# Reviewing a minibinder against a DUF2383 domain-containing protein

The site on this DUF2383 domain-containing protein from Eubacteriales mixes methionine, leucine and phenylalanine side chains with hydroxyls, amides and carboxylates. A binder, here a helical miniprotein of 64 residues, has to cover the greasy parts of this mostly helical surface without stranding the polar groups.

Target sequence: MDETTQLYQFIYENATMGKDTVKHLLTVTEEKEMETLLTDQLSEYSDISEKARKALEQRKVEAQKIGPLTKMSTDLMINFNLIKDRSASHMAEMMTQGSTMGIVEITKQLKDLPNADDSAKRLGNKLLKMEEHNIDQLKAYL

Starting binder: NKEIKAEQKAQLIEIVKVVEADLGMSRRARDFFVIQISQAVKELPDELTEDEIEFAQRILKELQ

Predicted structure:
């Protein structure tokens, strides 16, 4: 698998995990301001995920989907974290941790795949900037 | 609260069992679960049996 395809697949996986996480949090959130923030983030992750999927499709590669067991365990882990504390502050902390992990992983992938096409690097940097912006927004709820 | 901790313990063990069945998950998901399961075990030191801690620790090692 060439570096461009690897980078697009990685972007797809990261954005899709963000999308699925936010979608799950929307089903359990009890606060309207958090609901608005999550809806905006869902839109942003969905956009990047779809762009990566389409770029892979144009390269004749079917994007490797997140498996149902991974979705199930991820959702269960989110529910576990919310048993004790369902506040917007705690949700913001969880989301900040997730966005930070995404920043680290995207930064490493961009460094490890220096020969990827500029289009894939631009989408990777867009995801990186989006995660940084999301953290800035989440600070208001901490 | 004893009831909250019992629920947390039960859910954590269920999560580790599902993760054990899905060790082929993406690197992103593996990193997520390494952090989350490690923290969860630390939050439940009195609720988890020695065997349950050993199980969780083995899965953490396989994820890394």

All structures and binding outcomes here are computed predictions, not measurements. Each trial edits the current lead, which is initially the starting binder.

## Trial 1: Q11V

Binder Q11, in the first helix, rests against target I83. The predicted effect of Q11V on binding is strongly unfavorable. Valine contacts target L76 and F80 instead. Its low helix propensity may contribute, but the contacts offer no clear explanation.

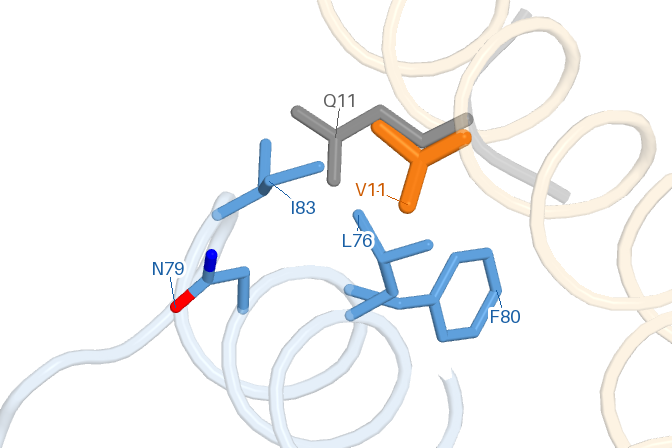
Q11V, with the old side chain in gray, the new one in orange and target L76, N79, F80 and I83 in blue. Here and below, any dashes link polar atoms that lie close in one sampled model; the description keeps to bonds found in a majority of the models.

## Trial 2: A29Y

Binder A29, in the second helix, only grazes target M17 and T70. For the A29Y variant, predicted binding improves greatly, and it becomes the current lead. Tyrosine lies against both residues and reaches target I66 and T74, probably filling space that alanine leaves empty.

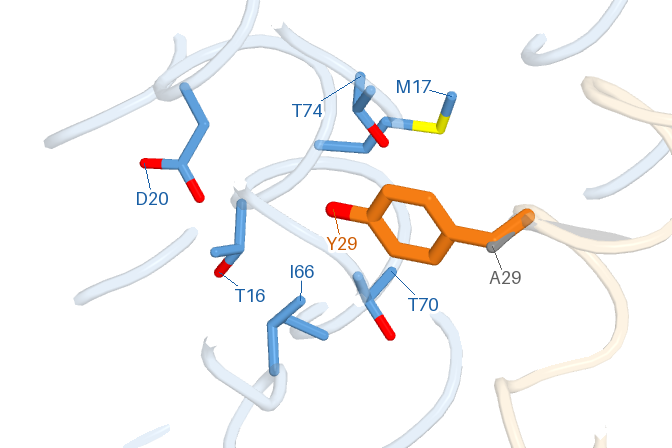
A29Y among target M17, I66, T70 and T74.

## Trial 3: S26A

Binder S26, in the loop before the second helix, lightly touches target E13. The binder bearing S26A is expected to stick far worse than the current lead. It cannot be placed reliably on the target. The lost hydroxyl may help organize the loop or cap the helix.

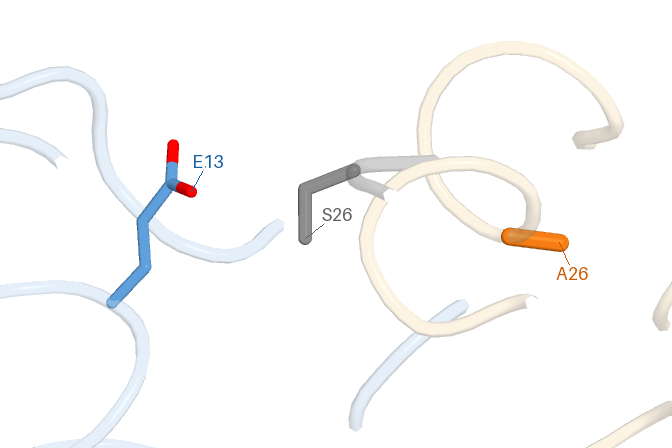
S26A near target E13, with the variant laid onto the current lead's pose.

## Trial 4: L12P, I15L, D31P and F33I

In the binder's first helix, L12 touches target F80, and I15 touches L76, M77 and F80. In the second, D31 sits near the like-charged target E105, and F33 covers S73, T74 and M77. Carrying these edits, the binder is severely impaired in predicted binding. No dependable bound arrangement emerges. Prolines plausibly disrupt both helices, although this trial cannot apportion blame.

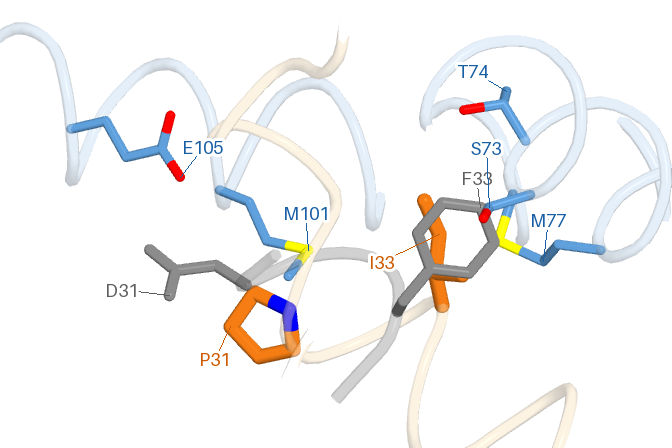
F33I and D31P with target S73, T74, M77, M101 and E105.

## Trial 5: E14M, R28Y, F33T and Q36W

Binder E14, in the first helix, touches target L76. In the second, R28 hydrogen-bonds to target N14 and contacts M17, M101 and E105. Binder F33 covers target S73, T74 and M77, while Q36 touches M77 and hydrogen-bonds to N81. Benchmarked against the current lead, this variant ranks lower for predicted binding.

Binder M14 and W36 keep the old contacts, and W36 adds target F80. Binder Y28 reaches target F10 but loses M101 and the hydrogen bond, and T33 retains only M77. The losses may outweigh the gains, but no edit is isolated.

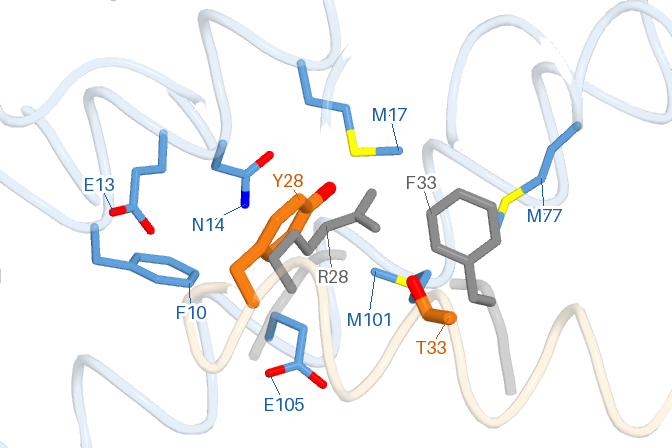
R28Y and F33T with target F10, N14, M17, M77 and E105.

## Trial 6: Y29M

Binder Y29 contacts target M17, I66, T70 and T74. Under Y29M, the interface is predicted to become weaker, so tyrosine stays. Methionine keeps only target M17 and T70, suggesting that a flexible chain fills this space less well than a broad ring.

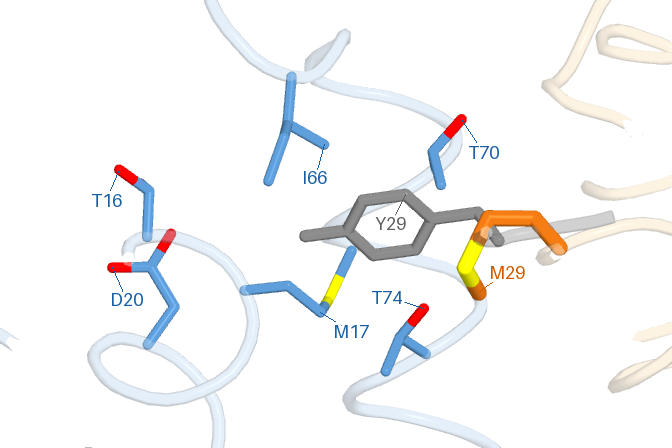
Y29M among target M17, I66, T70 and T74.

## Trial 7: A40M

Binder A40, in the second helix, sits against target F80. The computed effect of A40M is strongly unfavorable. Methionine adds target M77, while contacts shift elsewhere: binder V18 loses target S73, for example, and R28 loses M17. The extra bulk may alter how the binder seats.

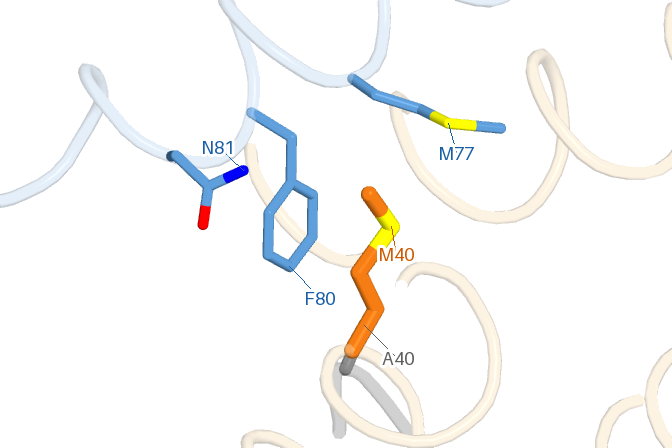
A40M beside target M77, F80 and N81.

## Trial 8: V18E

Binder V18, in the first helix, nestles against target L69, M72 and S73. For the V18E variant, predicted binding deteriorates sharply. Glutamate makes only glancing contacts, probably because a carboxylate is costly to bury on this largely nonpolar patch.

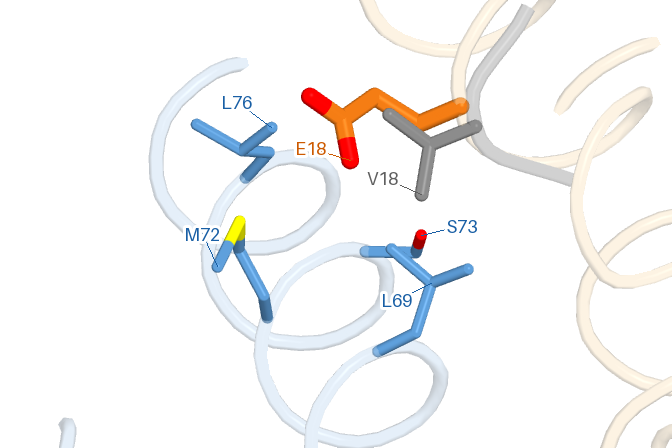
V18E beside target L69, M72, S73 and L76.

## Trial 9: I4V, E7P, L12I and I15M

Along the binder's first helix, I4 skims target I83 and K84, E7 touches I83, L12 touches F80, and I15 meets L76, M77 and F80. With these edits, the binder is expected to hold the target far less well than the current lead. Its placement becomes uncertain. The helical proline is a reasonable suspect, but is not tested alone.

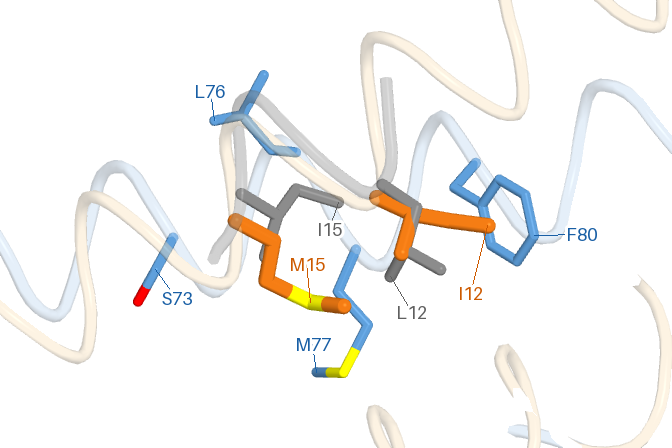
I15M and L12I with target S73, L76, M77 and F80.

## Trial 10: R28L

Binder R28 hydrogen-bonds to target N14 and lies against it, M17, M101 and E105. Carrying R28L, the binder is improved in predicted binding and becomes the current lead. Leucine contacts target E13, N14, M17 and E105 without the hydrogen bond. A compact nonpolar group may be cheaper to desolvate and immobilize than arginine.

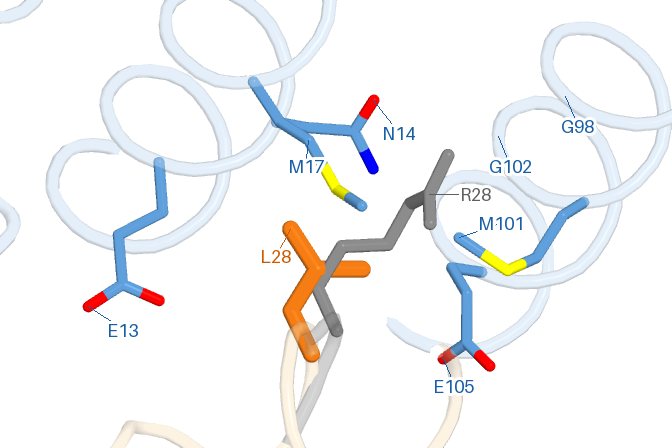
R28L among target E13, N14, M17, M101 and E105.

## Trial 11: Q36A

Binder Q36 touches target M77 and hydrogen-bonds to N81. Against the current lead, Q36A ranks far lower for computed binding. There is no trustworthy complex to inspect, but alanine presumably lacks both the reach and the hydrogen-bonding group that this position uses.

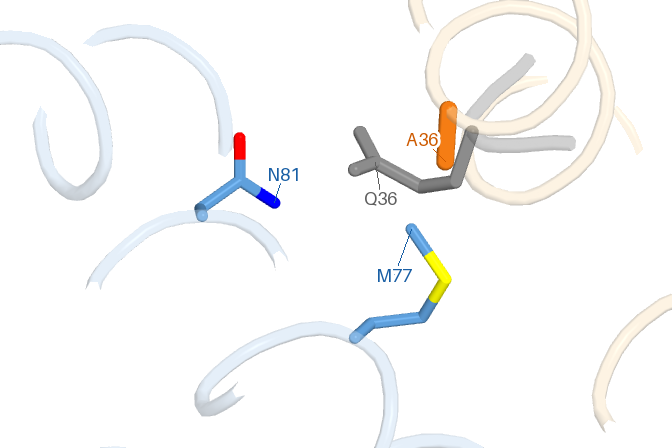
Q36A beside target M77 and N81.

## Trial 12: A40E

Binder A40 presents its methyl group to target F80. Under A40E, the modelled interface becomes much weaker. The binding geometry is unresolved. Since methionine also fares poorly, size is a likely problem, perhaps compounded here by a charge beside the aromatic ring.

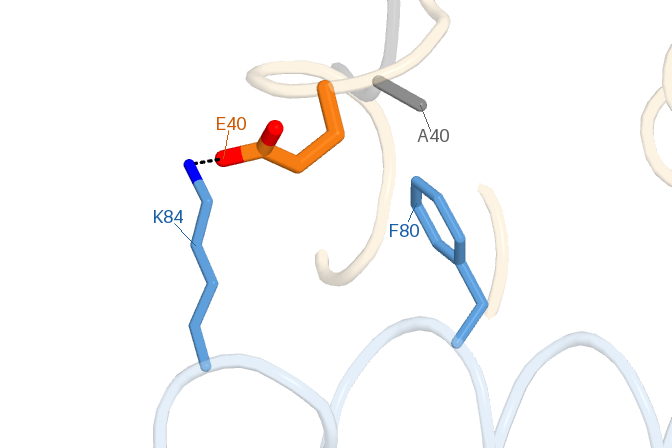
A40E beside target F80 and K84.

## Trial 13: F33I

Binder F33 spans target S73, T74 and M77. On its own, F33I is predicted to be highly unfavorable. Isoleucine retains only target S73, and a new salt bridge from binder R27 to target E105 does not compensate. A branched aliphatic group seems to fit this surface less well than a flat ring.

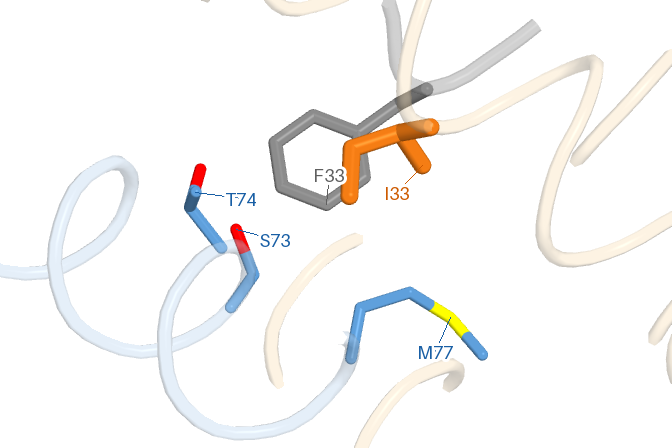
F33I beside target S73, T74 and M77.

## Trial 14: M25S

Binder M25, in the loop, just brushes target T70. For the M25S variant, computed binding falls steeply. Serine brushes T70 too, so the local contacts do not explain the result. Binder L28 loses target E13 and F33 loses M77, hinting that methionine helps position the second helix.

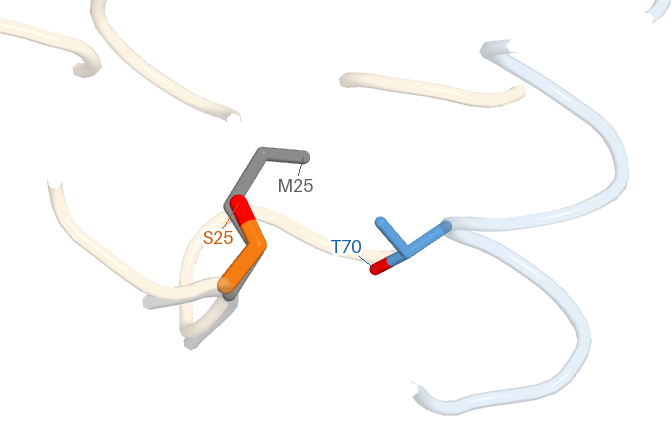
M25S near target T70.

## Trial 15: Q11T, D22N, D31R and F33H

Binder Q11 touches target I83, and loop residue D22 contacts L69 and T70, hydrogen-bonding to the latter's side chain and backbone. Binder D31 lies near target E105, and F33 covers S73, T74 and M77. The binder bearing these edits is expected to stick better than the current lead, and replaces it.

Binder T11 meets target F80, and N22 keeps L69 and the hydrogen bond to the T70 side chain. Binder H33 stays against target S73 and T74 and hydrogen-bonds to S73, while I35 gains M101. Binder R31 only skims target M101 and E105, forming no salt bridge. Relief of charge repulsion and a polar ring beside hydroxyls may both help, but no single edit can take the credit.

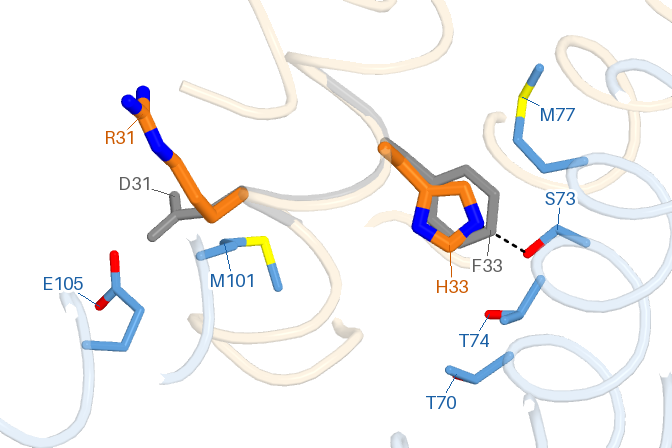
F33H and D31R with target S73, T74, M77, M101 and E105.

## Trial 16: Q8V, N22I, M25N and A40M

Binder Q8, in the first helix, touches target F80 and I83, and N22 contacts L69 and hydrogen-bonds to T70. Binder M25 grazes target T70, and A40 meets F80. Carrying these edits, the binder is greatly impaired in predicted binding. It finds no reliable placement. A40M is already harmful alone in an earlier lead, and isoleucine cannot make the side-chain hydrogen bond, so several causes are possible.

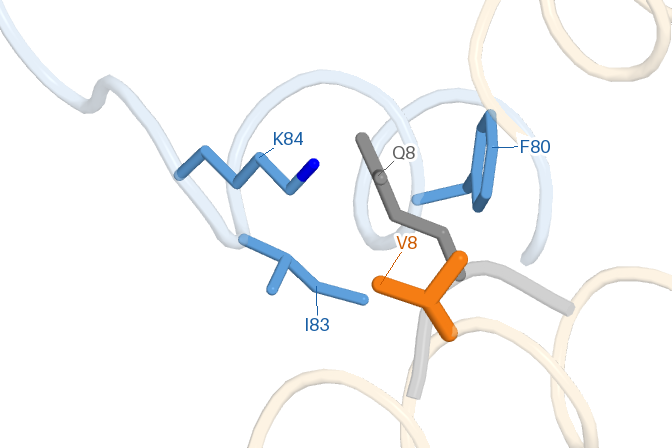
Q8V beside target F80, I83 and K84.

## The design with Q11T, D22N, R28L, A29Y, D31R and F33H

The lead from trial 15 is the best overall. It ranks far above the starting binder for predicted binding, and its interface is modelled with confidence.

Final binder: NKEIKAEQKATLIEIVKVVEANLGMSRLYRRFHVIQISQAVKELPDELTEDEIEFAQRILKELQ

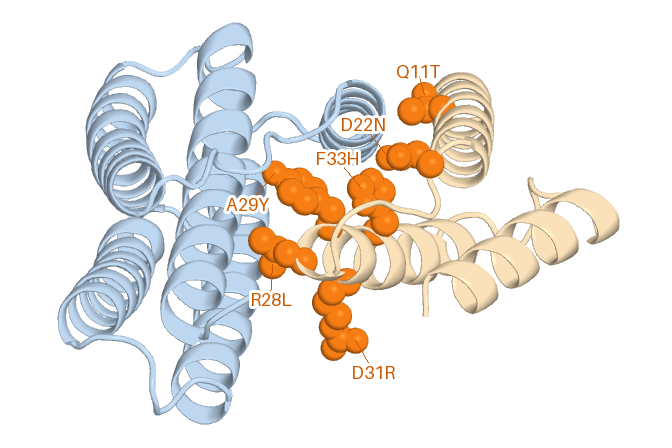
The whole final complex, with the target in pale blue, the binder in pale orange and side chains that differ from the start as orange spheres.

## What this target wants from a binder

The predictions favor a nonpolar core with well-placed polar partners. On the binder's first helix, L12, I15 and V18 cover target F80, L76, M77, L69 and M72. On the second, F32, which is never varied, bridges target M17, T74, M77 and M101. The best-supported choices are tyrosine at binder position 29, reaching toward target I66, and leucine at 28, over target N14 and M17.

The models also favor a ring at binder position 33, a side chain at 36 that can hydrogen-bond to target N81, and a small residue at 40. In the binder's loop, they favor keeping M25 and S26, and every lead has a partner for target T70 at position 22. Binder T11, N22, R31 and H33 are supported only as a set.

The predictions argue against glutamate at binder position 18, valine at 11, and bulk or charge at 40. Prolines in the interface helices are also best avoided, though that evidence comes only from combined edits.